Student: The target is a bacterial TrmH family RNA methyltransferase: MRPWPTENPPLIGIIDNIRSLHNVGAIFRSADGAGFGGLILCGITAQPPRAEIRKSALGAEDFVPWRYEKNTADAIKSSREAGYKIVALECNSSSKPLAEFMPGEKTALVTGNEFYGLNDEILQLCDEVRDLPMRGEKVSLNVSVAFGIAAYELAKHFDNK

The starting design is an 86-residue minibinder: MTEEEREAFMERGKDFYYAAVRRARALPPGPDADRLEAKLDELKRARQEFGKADFEGASDARLDELAREFDELSAEFDALEREINA

In silico complex, binder last:
Amino acid sequence: MRPWPTENPPLIGIIDNIRSLHNVGAIFRSADGAGFGGLILCGITAQPPRAEIRKSALGAEDFVPWRYEKNTADAIKSSREAGYKIVALECNSSSKPLAEFMPGEKTALVTGNEFYGLNDEILQLCDEVRDLPMRGEKVSLNVSVAFGIAAYELAKHFDNK
Amino acid sequence: MTEEEREAFMERGKDFYYAAVRRARALPPGPDADRLEAKLDELKRARQEFGKADFEGASDARLDELAREFDELSAEFDALEREINA
């Protein structure tokens, strides 16, 4: 397991109350693939090591630095103090497409509970609320799938080539 | 409410909410959109209340009550949308 970085990486995830160990592991795998420098696991979100996390993460939990915060609001506040622009991945009446989001030099992606998403207290702490437009019959994505798409979309902005 | 019924409710409640978001966003800005948005806020709070109660181990009867409240709000959303589009 890699320690939390001493210099703030450009992309981190804040994982609010994810119930499913499978989803946590899938998020680790996507974060690794997209080049996220850390994940903050919050609230009821399970922490590695867990066998079910390893089944979906396939060892990515050993390479993506992570730490735990009991209170998601505290994770958001500390990230803002560290210079992160905070973007929530959620769909509501006022959210805008993630593709139109302009990341800061450092960006934290917040994702929420599989059933109720991100509650209003958390959304009020975020700088922006962004969604993935749904164009078919289904109106939502699995949280880990949504995270993976959002992670790769954000990663494009940090490609220095 | 059985475990199977609970899981089915959670899935259909999530689906209804995000479909309602899509339907509300189809309206131009104005008083009618504001009315649907207020109802969306009620639906969101009801989803959150059910989720908290379920996580905290609330009784089957309490979960039944919260699910009925959500379903009533869902019907009110549909009725309001029909009124707006009449």

Where do they meet?

Tutor: Two binder helices lie across a site made mostly of loops. There the target offers aromatic F115 and Y116, acidic E90 and D120, and basic R19 and K138. All structures and binding effects here are computed predictions, with no laboratory measurement behind them. Each variant is compared with the template, the best design so far.

Student: Will M10->L let the binder engage the target more strongly?

Tutor: No, about as strongly, the prediction says. On the first helix, leucine rests against the target's F115 as methionine does, so either hydrophobic side chain seems adequate. The template keeps M10.

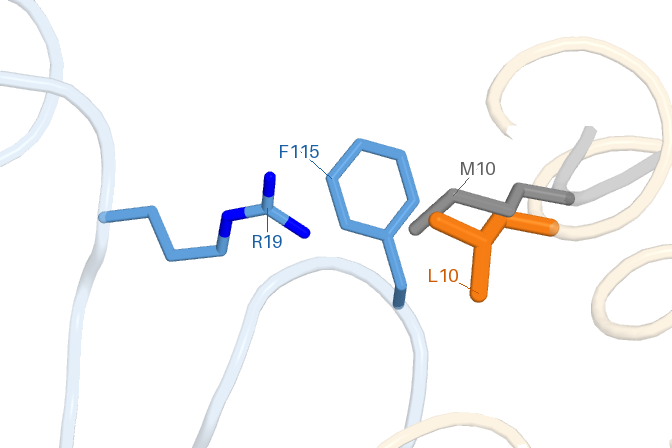
M10->L near target R19 and F115, with the old side chain gray, the new one orange and target residues blue. In every panel, a dashed line is a polar contact in that particular model; the text counts only contacts that most of the models share.

Student: What happens to binding in the R47->F variant?

Tutor: It is predicted to go up. On the second helix, arginine hydrogen-bonds to the backbone of target F115 and touches Y116. Phenylalanine gives up that bond but contacts both aromatics, which probably favor a nonpolar neighbor. The binder's K44 also moves its salt bridge from target D120 to E90. This becomes the template.

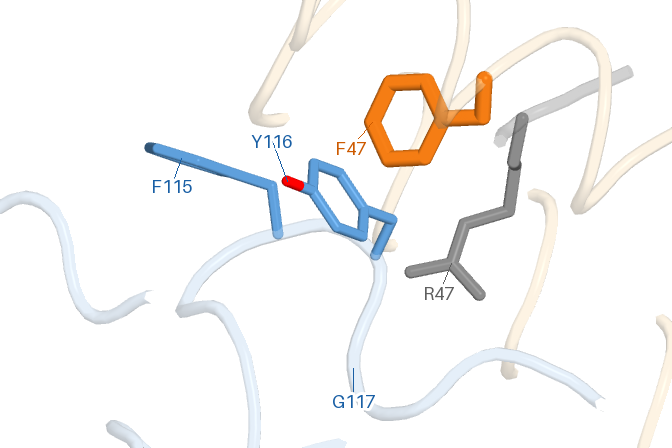
R47->F beside target F115, Y116 and G117.

Student: Assess whether K14->E with Q48->N is likely to gain or lose affinity.

Tutor: It is predicted to lose a great deal, and no reliable bound arrangement emerges. In the template, K14 hydrogen-bonds to the backbone of target E114, while Q48 lies against target Y116 and N119. Glutamate might repel E114, and asparagine might fall short, but their effects can't be separated. Both are dropped.

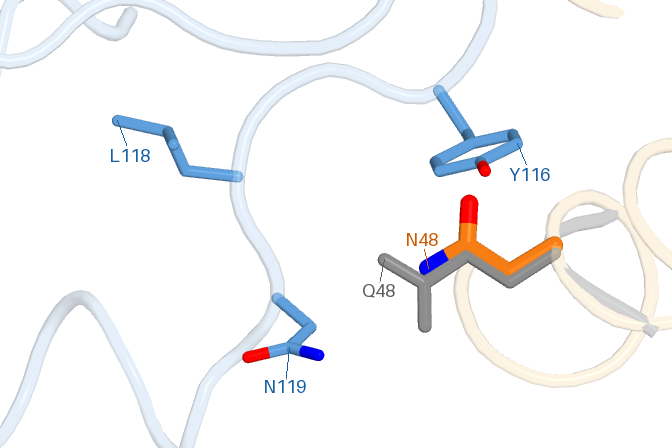
Q48->N near target Y116, L118 and N119, with the variant laid onto the template's pose.

Student: Does D41->S with Q48->E reduce binding?

Tutor: No, predicted binding increases. Serine replaces an aspartate uncomfortably close to the target's negative D120 and hydrogen-bonds to it instead. E48 keeps glutamine's contacts with target Y116 and N119 and adds a hydrogen bond to N119. Either swap could be responsible, and both enter the template.

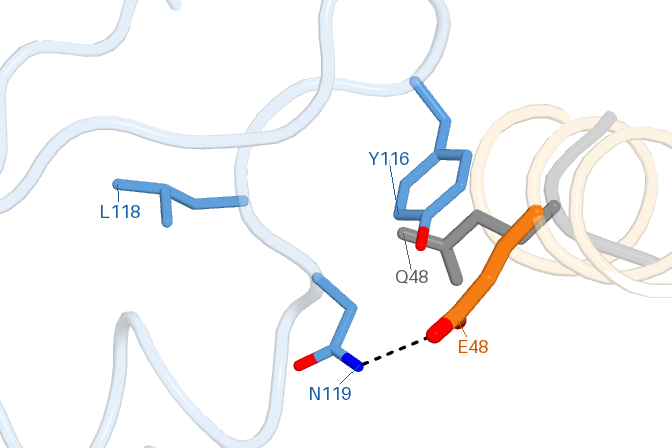
Q48->E beside target Y116, L118 and N119.

Student: Verdict on E37->D with F47->M?

Tutor: Beneficial, as modelled. The shorter D37 keeps the hydrogen bond to target S93, and M47 still meets target F115 and Y116. The binder's K14 and F50 now touch F115, and its D15 touches target V139. Flexible methionine may let its neighbors settle closer, though neither swap is isolated. The template takes both.

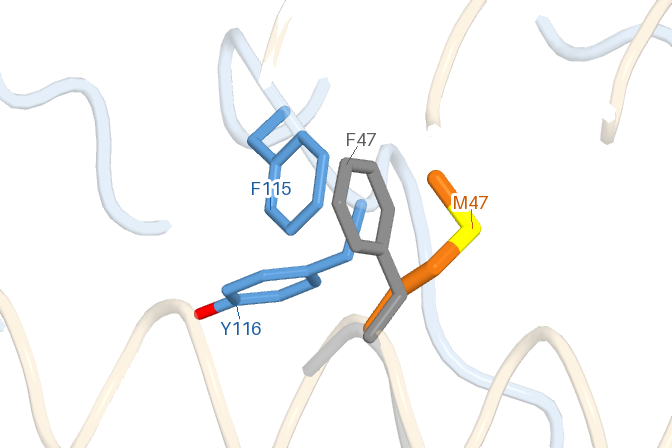
F47->M against target F115 and Y116.

Student: E48->P: good idea or bad idea for binding?

Tutor: Predicted binding drops, so E48 stays. Proline still touches target Y116 but loses N119, hydrogen bond included. The binder's S41 and D15 also lose their links to target D120 and K138. Proline lacks a backbone NH and may disturb the helix.

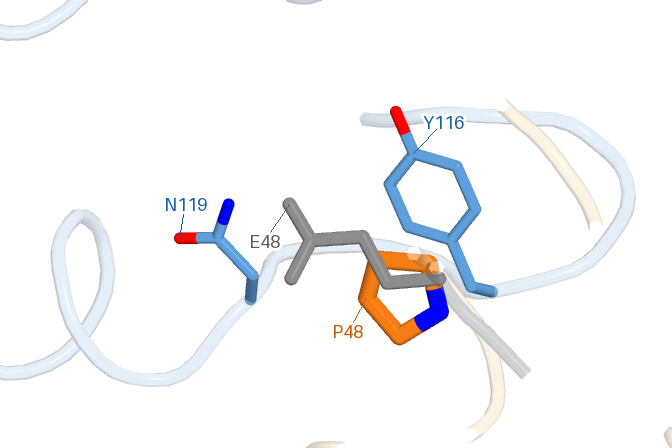
E48->P near target Y116 and N119.

Student: Will D15->T strengthen engagement?

Tutor: No, it is expected to bind about as strongly. Threonine keeps the contact with target V139 but gives up the salt bridge to K138, suggesting that this bridge contributes little. D15 remains.

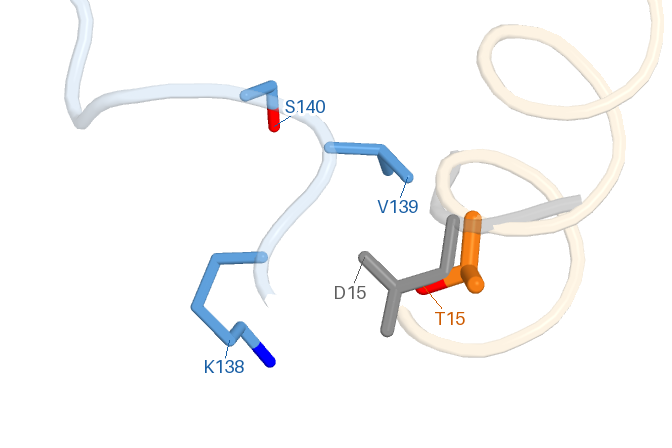
D15->T near target K138, V139 and S140.

Student: What happens to binding with D37->L and G51->E?

Tutor: It likely stays put. Leucine trades the hydrogen bond to target S93 for simple contact. Where glycine only grazes the target, E51 forms a salt bridge with R19 and meets N113 and Y116. A gain may offset a loss, or neither may matter much. The template is unchanged.

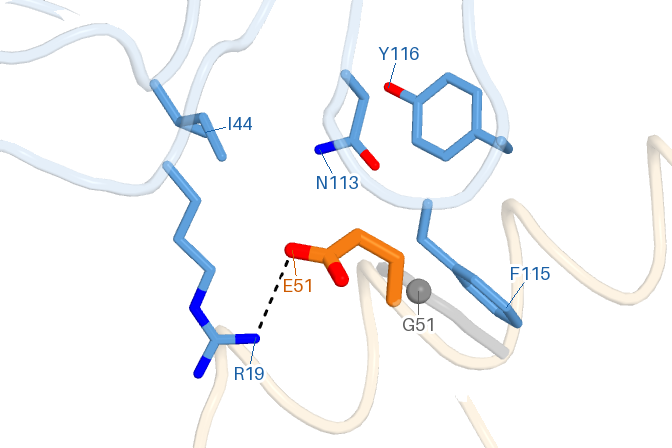
G51->E among target R19, N113, F115 and Y116.

Student: Is K44->Q with F50->L likely to gain or lose affinity?

Tutor: Likely to lose it. Glutamine keeps lysine's hydrogen bond to the backbone of target Y116 and touches N119, but the salt bridge to E90 is gone. L50 still meets target F115. The missing charge is a plausible cause, although the smaller leucine could contribute. Neither is kept.

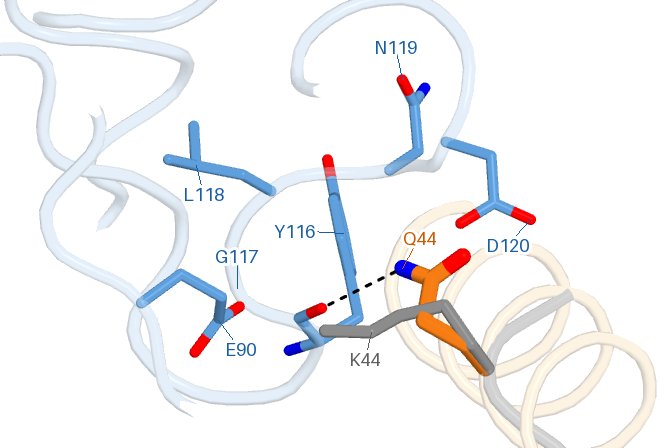
K44->Q near target E90, Y116 and N119.

Student: Does K44->Y reduce binding?

Tutor: Yes, sharply, in the prediction. Tyrosine hydrogen-bonds to the target backbone at Y116 and N119 and touches L118, yet loses the E90 salt bridge. The binder's S41 also loses its bond to target D120. The extra contacts apparently can't replace a slender, positive side chain near these acids. K44 stays.

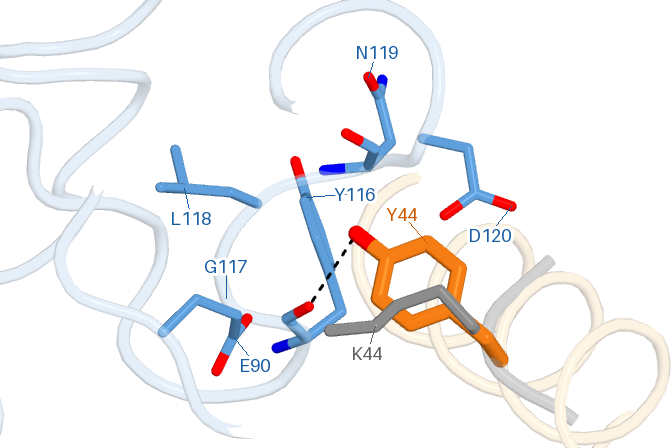
K44->Y among target E90, Y116, L118, N119 and D120.

Student: Verdict on F55->Y?

Tutor: Neutral, by prediction. Both rings lie against target R19 and I44, and the hydroxyl finds no new partner. The template keeps F55.

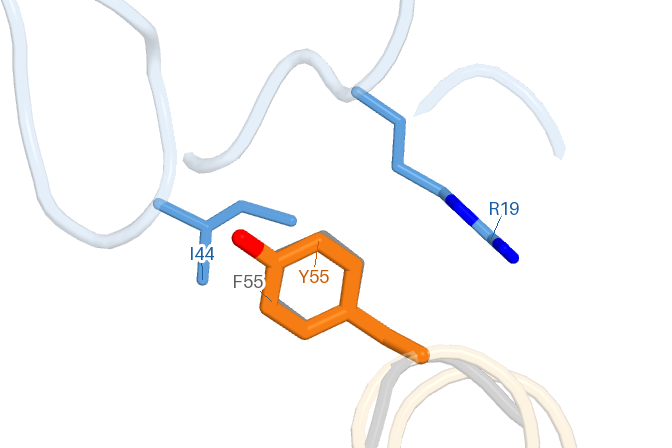
F55->Y beside target R19 and I44.

Student: M10->W with K44->G: good idea or bad?

Tutor: Modelled binding falls steeply, and the binder shifts position. W10 reaches beyond target F115 to R19 and N113, while G44 loses the E90 salt bridge and the Y116 backbone bond. The binder's K14 also lets go of target E114. Losing lysine fits the earlier results, but tryptophan's bulk may share the blame. Both are discarded.

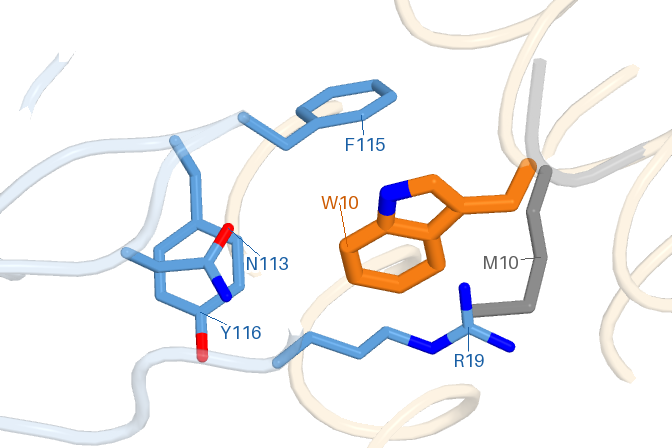
M10->W near target R19, N113 and F115, with the old binder laid onto the new pose.

Student: Will M47->F with K52->I make the binder engage more strongly?

Tutor: No, less strongly, as computed. F47 still meets target F115 and Y116, but the neighboring contacts that arrived with methionine disappear. Residue 52 only brushes Y116 as either lysine or isoleucine. This hints that methionine fits better, without proving it. The template stands.

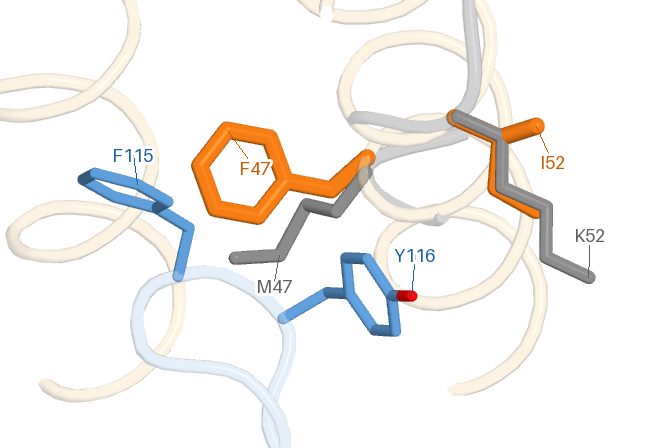
M47->F and K52->I near target F115 and Y116.

Student: What happens with Y17->M and M47->E?

Tutor: Predicted binding goes far down, leaving no dependable placement for the binder. In the template, Y17 hardly reaches target C91, whereas M47 sits against target F115 and Y116. A negative charge beside those rings is the likelier problem, though Y17 could matter to the binder's own fold. Neither swap is adopted.

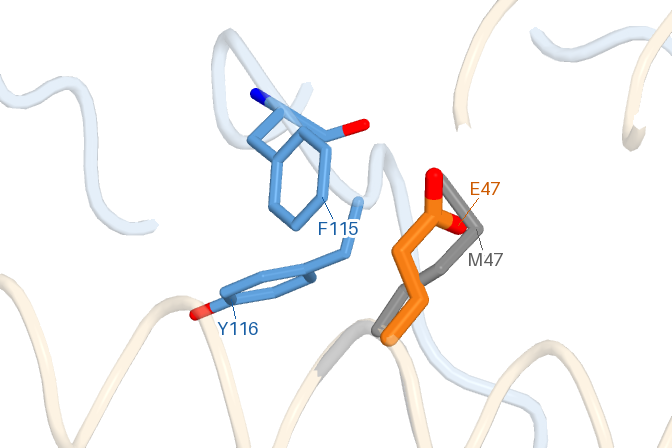
M47->E near target F115 and Y116.

Student: Assess K44->W with F55->E: gain or loss?

Tutor: A large predicted loss, again without a trustworthy complex. Tryptophan can't reproduce lysine's salt bridge to target E90, and glutamate removes the ring that covers target R19 and I44. Either could hurt, so the template retains K44 and F55.

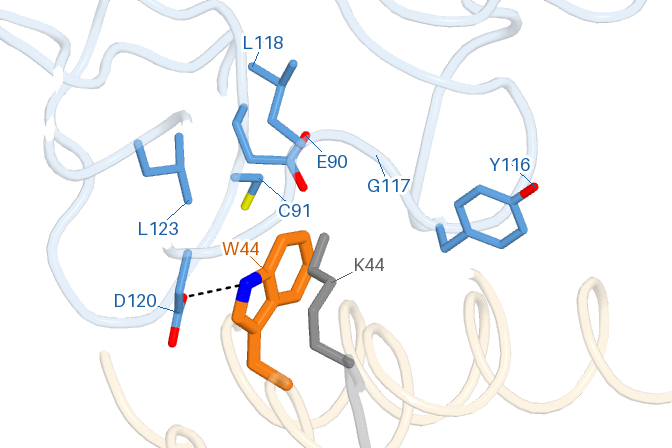
K44->W near target E90, Y116, L118 and D120.

Student: Does D15->W reduce binding?

Tutor: No, binding is expected to hold. Like threonine, tryptophan touches target V139 and forgoes the K138 salt bridge, so this position seems tolerant of both size and charge changes. D15 stays.

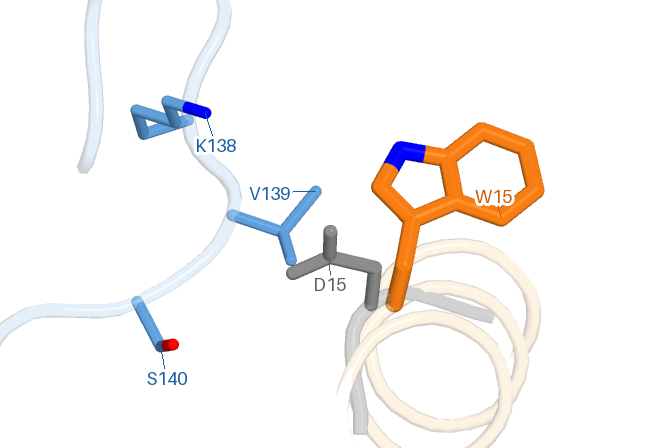
D15->W near target K138, V139 and S140.

Student: Verdict on F55->W?

Tutor: Neutral in the prediction. The larger ring meets the same target residues, R19 and I44, with no evident benefit. F55 remains.

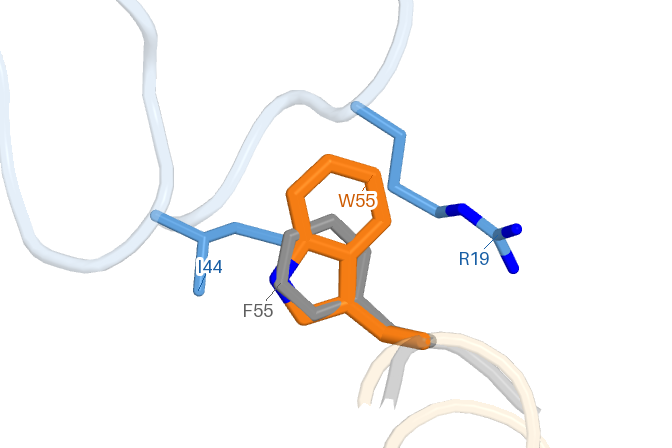
F55->W beside target R19 and I44.

Student: Which design comes out best overall?

Tutor: The template carrying E37->D, D41->S, R47->M and Q48->E. It is predicted to bind far better than the starting design, with a confidently modelled interface. Its sequence is: MTEEEREAFMERGKDFYYAAVRRARALPPGPDADRLDAKLSELKRAMEEFGKADFEGASDARLDELAREFDELSAEFDALEREINA

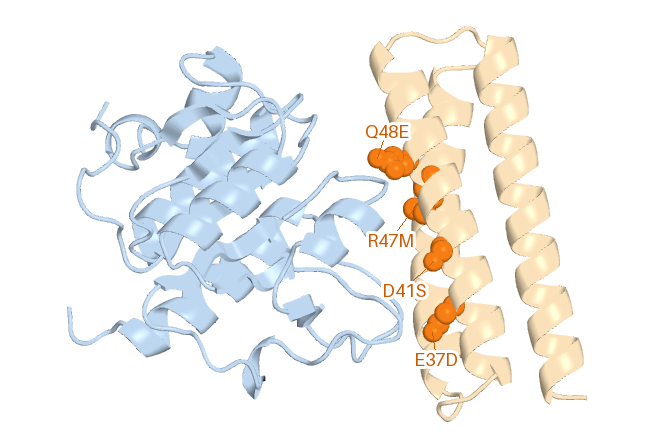
The whole final complex, with the target pale blue, the binder pale orange and the side chains that differ from the start as orange spheres.

Student: So what does this target want from a binder?

Tutor: The predictions favor lysine at binder position 44, linking target E90 with the Y116 backbone. Every variant replacing it fares worse, though only tyrosine is tried alone. They also favor a hydrophobic residue at 47 against target F115 and Y116, with methionine in the best design. Nearby, that design pairs a small hydroxyl at 41 with target D120, and glutamate at 48 with target N119.

On the first helix, binder K14, Y18, R22 and R25 make hydrogen bonds to the target's loops, but none is changed alone, so their individual worth is unknown. There is latitude elsewhere: binder position 10 accepts leucine, 15 accepts threonine or tryptophan, and 55 accepts phenylalanine, tyrosine or tryptophan.

The predictions argue against losing the positive charge at 44 and against proline at 48. Less certainly, since the evidence comes from paired swaps, they discourage acidic residues at binder positions 14, 41 and 47.